Student: The target is the hemerythrin HHE cation binding domain-containing protein from Thiohalomonas denitrificans.

Target sequence: MDAIEFLKVDHAHVRDLVGRMTASTAEQLDLRHQLFELLRQELEIHTRIEEHLLYPVIERQGSHEQEQVRDSLEEHQEMRDRLAQLAKIDPSDQHWKQSLIEFNEVLEHHLSDEEEDLFPRARREIGSELEQMGGRMYQEKGDRLREYSLR

Starting minibinder: MKRLSAEELFELLENDEAFAALLERLIDFTEEEVRRYLGDGPEPFYAFLYHALREYRKNGDEDAYYFAREYFRRYASVLATREEFEERR

This is the structural model for those sequences.
Amino acid sequence: MDAIEFLKVDHAHVRDLVGRMTASTAEQLDLRHQLFELLRQELEIHTRIEEHLLYPVIERQGSHEQEQVRDSLEEHQEMRDRLAQLAKIDPSDQHWKQSLIEFNEVLEHHLSDEEEDLFPRARREIGSELEQMGGRMYQEKGDRLREYSLR
Amino acid sequence: MKRLSAEELFELLENDEAFAALLERLIDFTEEEVRRYLGDGPEPFYAFLYHALREYRKNGDEDAYYFAREYFRRYASVLATREEFEERR
Repeated sequence: MDAIEFLKVDHAHVRDLVGRMTASTAEQLDLRHQLFELLRQELEIHTRIEEHLLYPVIERQGSHEQEQVRDSLEEHQEMRDRLAQLAKIDPSDQHWKQSLIEFNEVLEHHLSDEEEDLFPRARREIGSELEQMGGRMYQEKGDRLREYSLR
Repeated sequence: MKRLSAEELFELLENDEAFAALLERLIDFTEEEVRRYLGDGPEPFYAFLYHALREYRKNGDEDAYYFAREYFRRYASVLATREEFEERR
């Protein structure tokens, strides 16, 4: 599994978590809490992997790539901010779902932009590096998952 | 083939040798058989799990086995929490 395949599976996983949260009811408090914790941790690992392993390599390719990485970093920060806002809302609160919808709008824009532009560009411009990079992503994710399981 | 119950899964998760034996059985399963045995998990969960098990089978990649084990343990607890909640309804 190369780096782009890895990241696309992560994207599908994050979408699945948000979809399950959206389909949940206010009475399913334990489920909402557990799904939120999984979402937060998956996104933290995912964005860190992109920021540390993928983005530095892409942005060295040119000024256009630097602008794309800058935009992606800003979207990562907005996602973090909106997750922090959602974390403060009680899962039974009527505003919880609206906050999730607003977060998902930022998330989906970011994921779609990567899948439609940044990831195809990475395959064209740094394709020879993606297999080894995927191996590093796999190892990093495994290490982080262990850290979260021990907490 | 009967689906693995949440109780059976929790018992396996508490015993490293039993859980390792489960994962080694799953190596020989098709993707359809894994989904049927483990139940309704997220599709990306099966994608990572199945890929990791195949890499372990092919070349004994211990990092892939470790990934599969920790990833599976994480999602099993979410599934069990959901079942417990539904039983209380």

All structures and binding outcomes here are computed predictions, not measurements.

What happens with proline in place of the binder's Phe48, phenylalanine in place of Ala52 and histidine in place of Tyr75?

Tutor: On the target, Phe48 packs against Met1, Phe6 and Val9, Ala52 grazes Tyr138, and Tyr75 rests on His13. The variant underperforms badly in silico. It has no reliable docked structure, and no single substitution can be blamed.

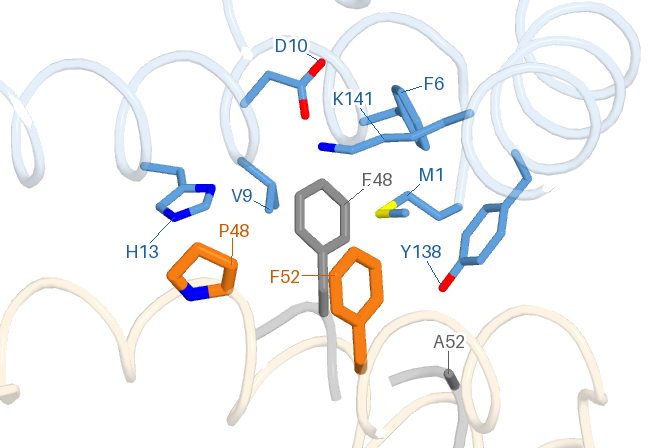
Pro48 and Phe52 near target Phe6, Val9 and Tyr138, with old side chains gray, new ones orange and target residues blue. These views use one predicted model apiece and draw its polar contacts as dashes; some don't hold up in repeat predictions, and the text doesn't count them.

Student: What about leucine in place of both His51 and Phe67, with glutamine in place of Asp63?

Tutor: His51 touches target Met1 and Tyr138, Phe67 touches Tyr138 and Lys141, and Asp63 has no consistent partner. This variant outperforms the starting design in silico and becomes the template. Leu51 meets Met1 and Val9, Leu67 adds Gly142, and Gln63 hydrogen-bonds to Asp143, Arg146 and the Gln139 backbone. Those bonds and greasier packing may both help, though their shares are unknown.

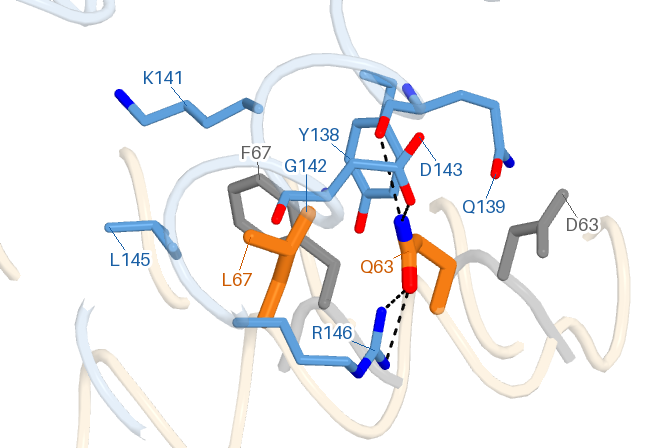
Leu67 and Gln63 with target Tyr138, Gln139, Asp143 and Arg146.

Student: And valine in place of Leu67, with glutamate in place of Thr81?

Tutor: Leu67 lies against target Tyr138, Lys141 and Gly142; Thr81 touches Asp30 and Leu31 and hydrogen-bonds to Gln34. The pair is computed to be very unfavorable, with no trustworthy placement. Valine may be too short, or Asp30 may repel the glutamate.

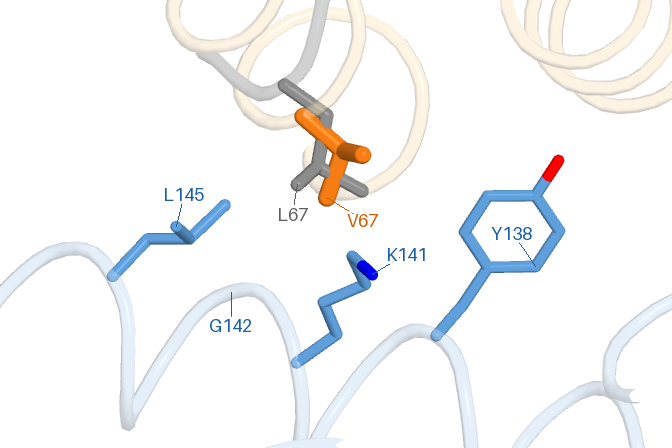
Val67 near target Tyr138, Lys141 and Gly142.

Student: Phenylalanine in place of Tyr66?

Tutor: Tyr66 packs against target Leu145 and Arg146, hydrogen-bonding to their backbones and to Ser149. The prediction hardly moves, so tyrosine stays. Phe66 loses the bonds but covers Gly142, Leu145 and Arg146, suggesting that the ring matters more than the hydroxyl.

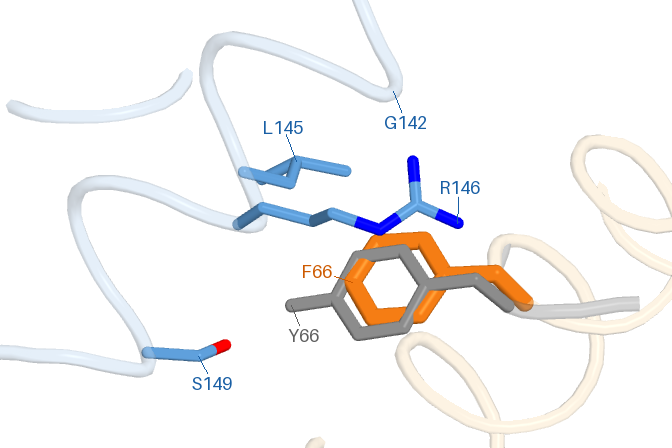
Phe66 beside target Leu145, Arg146 and Ser149.

Student: Methionine in place of Glu55, asparagine in place of Gln63 and threonine in place of Arg73?

Tutor: Glu55 leans on target Tyr138, Gln63 bonds to Gln139, Asp143 and Arg146, and Arg73 brushes Ser149. In silico this variant severely underperforms the template. No dependable complex emerges; the shorter asparagine might miss glutamine's partners, but it is only one suspect.

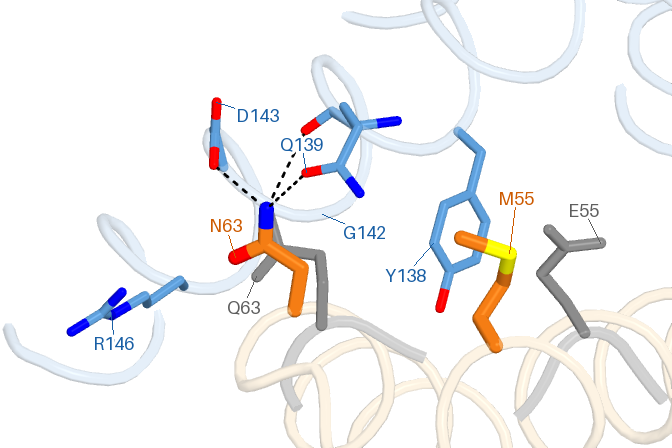
Asn63 and Met55 near target Tyr138, Gln139 and Arg146.

Student: Valine alone in place of Pro44?

Tutor: This loop proline sits against target Ala12 and His13. Replacing it is computed to be strongly unfavorable and leaves the docking uncertain. Proline's ring restricts the backbone, so it probably holds the loop in a shape that fits.

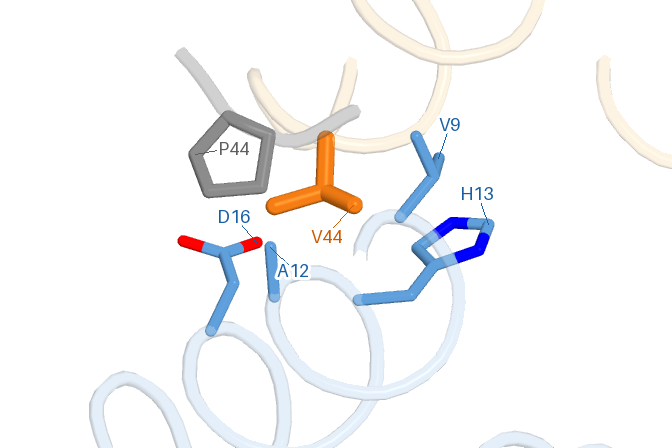
Val44 near target Ala12 and His13.

Student: How about glutamate in place of Ala64, histidine in place of Tyr71 and isoleucine in place of Arg74?

Tutor: Ala64 touches target Tyr138. Tyr71 packs against His13 and Leu145 and hydrogen-bonds to Glu42 and Lys141. Arg74 touches Leu38, bonds to Gln41 and forms a salt bridge with Glu42. The variant underperforms heavily in silico, without a credible binding arrangement. Disrupting that polar network is a plausible cause, as is crowding at position 64.

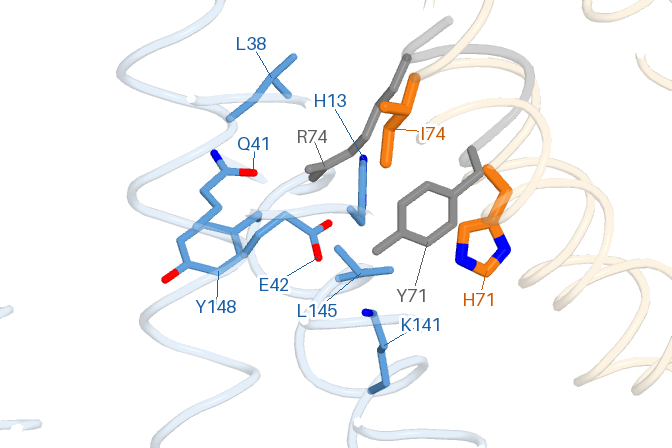
Ile74 and His71, overlaid on the template's pose, near target His13, Gln41 and Glu42.

Student: Isoleucine in place of Leu67, plus leucine in place of Ser77?

Tutor: Leu67 contacts the target around Tyr138, and Ser77 hydrogen-bonds to Gln34. Together the substitutions are computed to be highly unfavorable, and the binder's position is unresolved. Isoleucine branches close to the backbone, like valine, and may fit this helical site poorly, although Leu77 could also be responsible.

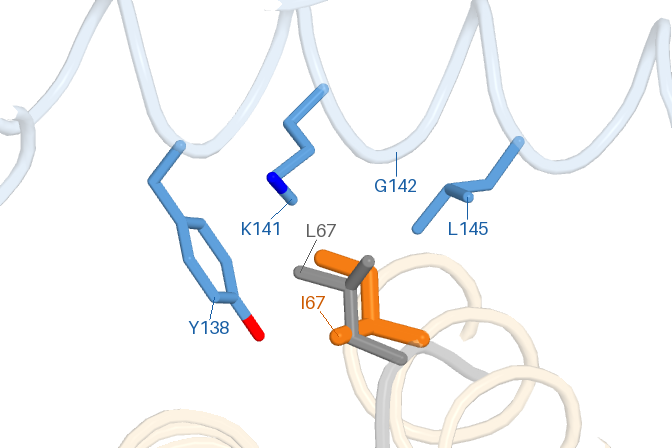
Ile67 near target Tyr138, Lys141 and Gly142.

Student: Phenylalanine in place of Leu67, lysine in place of Glu70 and leucine in place of Phe85?

Tutor: Besides Leu67's packing, Glu70 touches target Leu145 and bonds to Ser149, while Phe85 covers Glu27 and Gln28. The result is a steep underperformance in silico, with no convincing complex. The starting design docks with Phe67, so the charge reversal or the lost ring at position 85 may contribute.

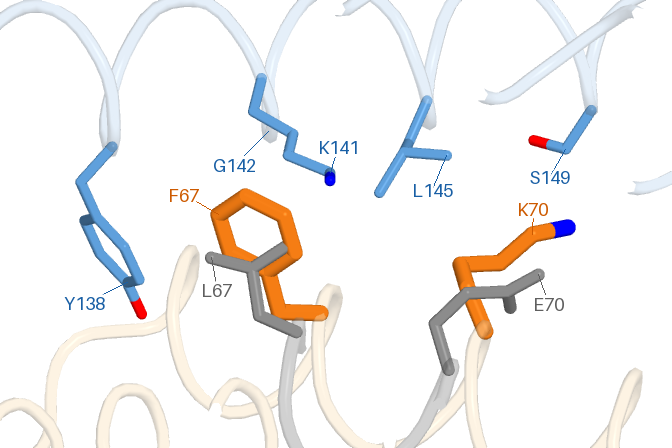
Phe67 and Lys70 near target Tyr138, Leu145 and Ser149.

Student: What does proline in place of Phe48 do by itself?

Tutor: Phe48 now contacts target Phe6, Val9 and Lys141. The substitution is computed to be favorable and enters the template. Pro48 packs against Val9 and His13, while the binder's Leu51 gains target Phe6 and Glu55 gains Met1. A smaller residue may let this helix settle differently. Its earlier poor showing evidently depends on the accompanying substitutions or the older template.

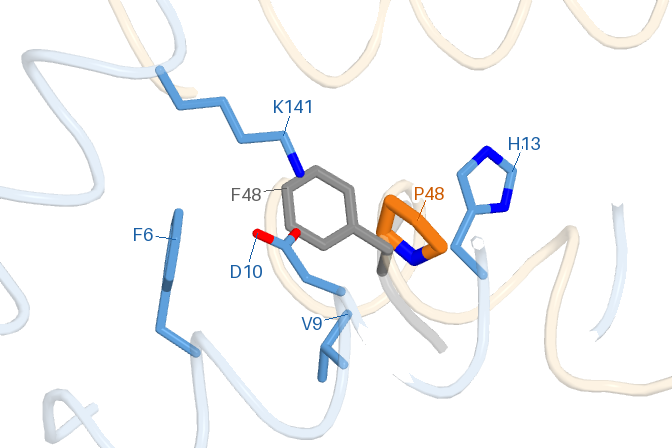
Pro48 beside target Phe6, Val9 and His13.

Student: Serine in place of Pro42, and valine in place of Arg82?

Tutor: The binder's Pro42 has no lasting contact; Arg82 touches target Leu31 but lies near the positively charged Arg20. This variant outperforms the template in silico and replaces it. Val82 keeps Leu31, Ser42 just reaches Arg20, and Pro44 gains target Leu17. Relief of charge repulsion is a likely reason, though neither substitution is tested alone.

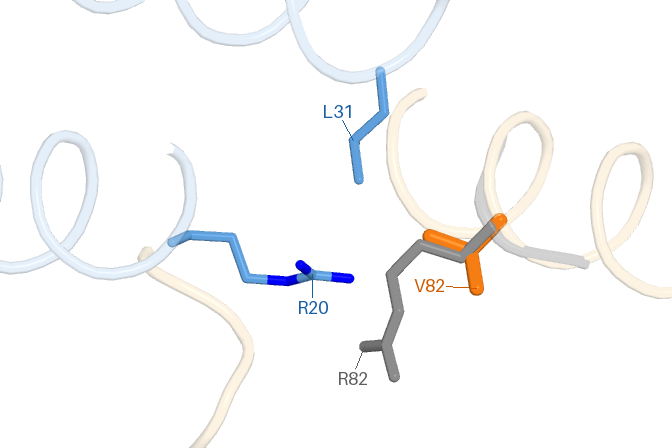
Val82 with target Arg20 and Leu31.

Student: Phenylalanine alone in place of Ala52?

Tutor: Ala52 only skims target Tyr138. The larger residue is computed to be unfavorable, so alanine remains. Phe52 reaches Met1, Phe6, Tyr138 and Lys141, but the binder's Pro44 loses target Leu17 and Phe45 loses Leu38. The added bulk may pry the loop out of position.

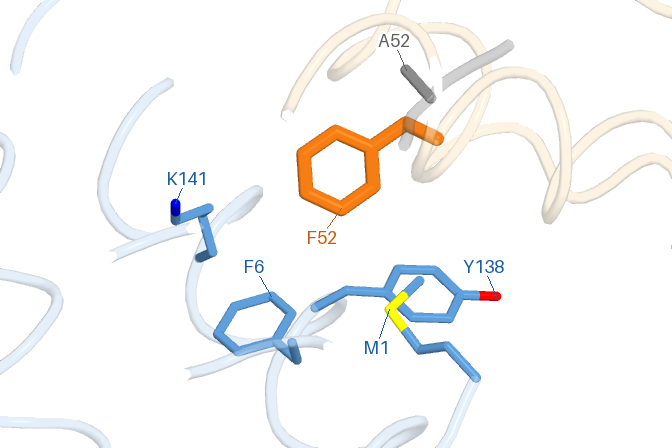
Phe52 among target Met1, Phe6, Tyr138 and Lys141.

Student: Tyrosine in place of Leu67?

Tutor: Leu67 rests on target Tyr138. With this one substitution, the variant underperforms drastically in silico and cannot be placed reliably. Since the starting design accommodates phenylalanine, the trouble may be the hydroxyl, or a tighter fit in this template.

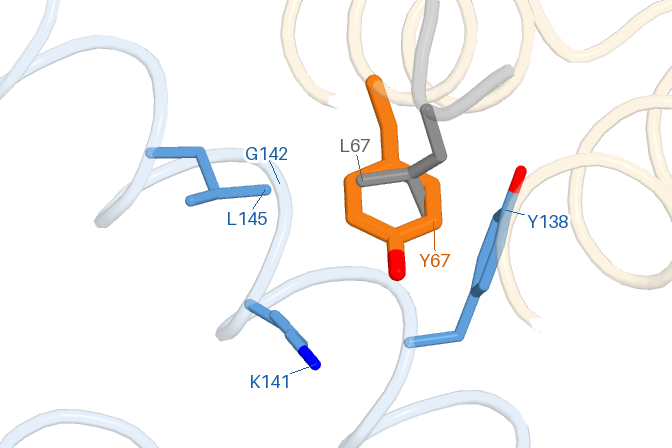
Tyr67 near target Tyr138, Lys141 and Gly142.

Student: Serine in place of Phe45, with asparagine in place of Ser77?

Tutor: Phe45 packs against target His13 and Leu38; Ser77 bonds to Gln34. The combination is computed to be very unfavorable. Ser45 hydrogen-bonds to Asp16 and Arg20, Asn77 keeps only the backbone bond to Gln34, and Pro44 loses its Leu17 contact and His13 bond. Exposed polar bonds probably cannot repay the lost aromatic packing.

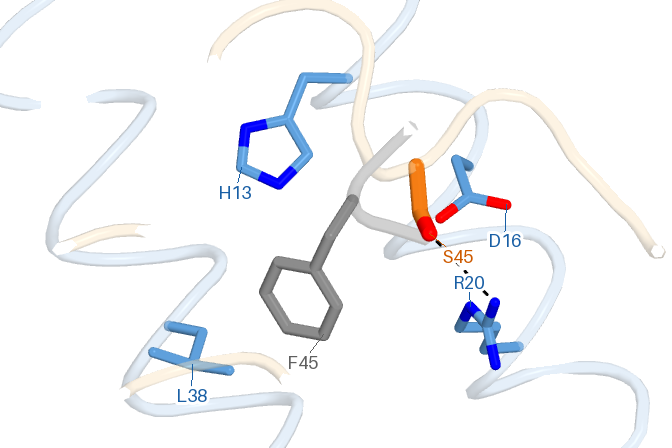
Ser45 with target His13, Asp16, Arg20 and Leu38.

Student: Phenylalanine in place of Tyr66, together with tyrosine in place of Glu70?

Tutor: Tyr66 covers target Gly142 and Arg146, bonding to the latter's backbone; Glu70 grazes Leu145 and Ser149. The variant is roughly level in silico, and the template stands. Both new rings touch Leu145 and Tyr70 bonds to Gln41, but Arg74 loses its salt bridge to target Glu42. Gains and losses may cancel.

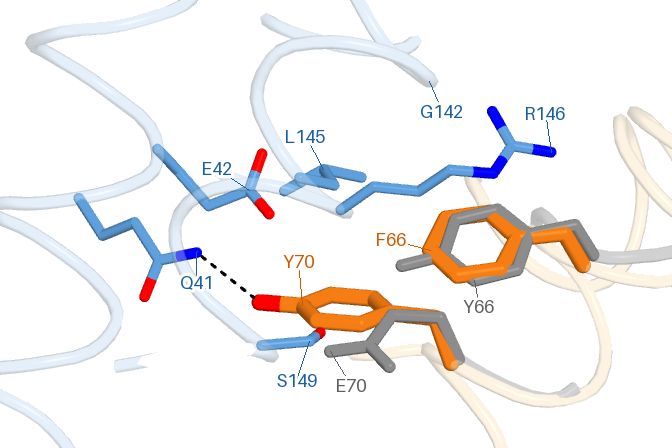
Phe66 and Tyr70 with target Gln41, Leu145 and Arg146.

Student: Lysine in place of Ser77?

Tutor: Ser77 bonds to target Gln34 through side chain and backbone. The substitution is computed to be neutral and is not kept. Lys77 retains the backbone bond, so serine's hydroxyl appears dispensable.

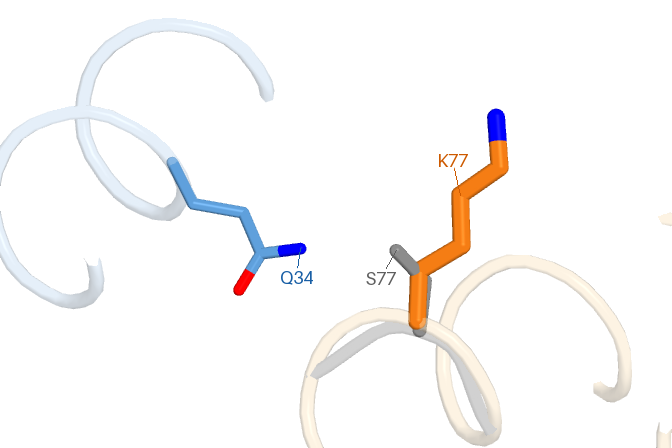
Lys77 beside target Gln34.

Student: And phenylalanine alone in place of Tyr66, on this template?

Tutor: Tyr66 still packs on target Gly142 and Arg146 and bonds to the Arg146 backbone. Again there is little computed difference, and tyrosine stays. Phe66 keeps the packing and adds Leu145, apparently enough to offset the missing bond.

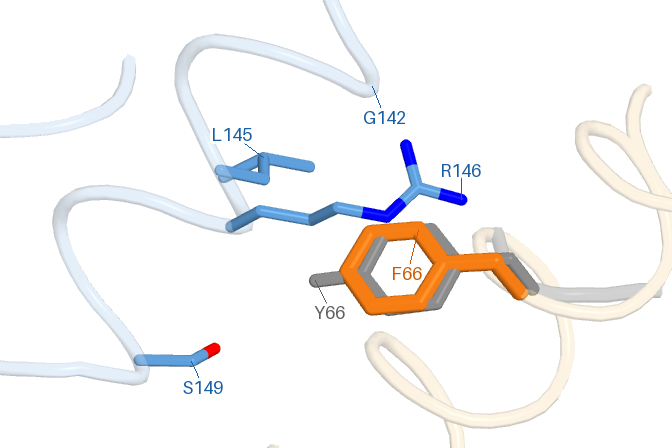
Phe66 against target Gly142, Leu145 and Arg146.

Student: Glutamine in place of Arg54?

Tutor: Arg54 makes only glancing contact with target Met1 and Glu5. The two designs are about even in silico, leaving the template unchanged. Gln54 has no regular partner, suggesting that this position contributes little.

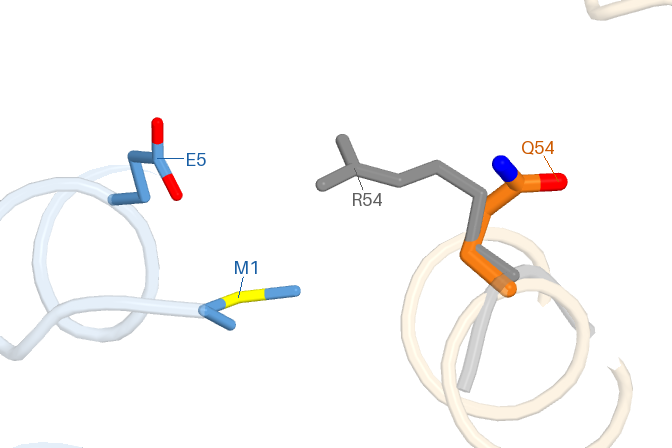
Gln54 near target Met1 and Glu5.

Student: Which design is best overall?

Tutor: The one carrying Ser42, Pro48, Leu51, Gln63, Leu67 and Val82. It far outperforms the starting design in silico, with a confidently modeled interface.

Final sequence: MKRLSAEELFELLENDEAFAALLERLIDFTEEEVRRYLGDGSEPFYAPLYLALREYRKNGDEQAYYLAREYFRRYASVLATVEEFEERR

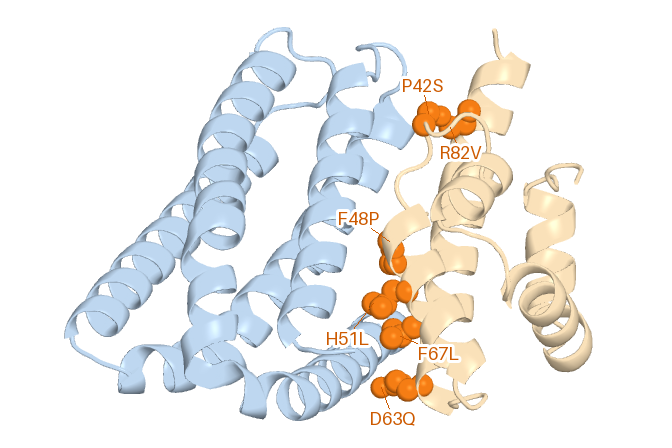
The whole final complex, with the target pale blue, the binder pale orange and side chains that differ from the start as orange spheres.

Student: So what does this target want from a binder?

Tutor: The predictions favor Pro44, aromatic Phe45 and compact Pro48 around target His13, with Leu51 against Met1 and Val9. Near target Tyr138 they favor a small residue at binder position 52 and leucine at 67, and near Arg146 a ring at 66, with or without a hydroxyl.

Support for other positions comes from combined substitutions and is less certain: Gln63 reaching target Gln139 and Arg146, Tyr71 and Arg74 engaging target Glu42, and uncharged Val82 on Leu31. Position 54 accepts glutamine and 77 accepts lysine.

The predictions argue against valine at 44, bulk at 52 and tyrosine at 67, and more tentatively against a small polar residue at 45, valine or isoleucine at 67, and positive charge near target Arg20.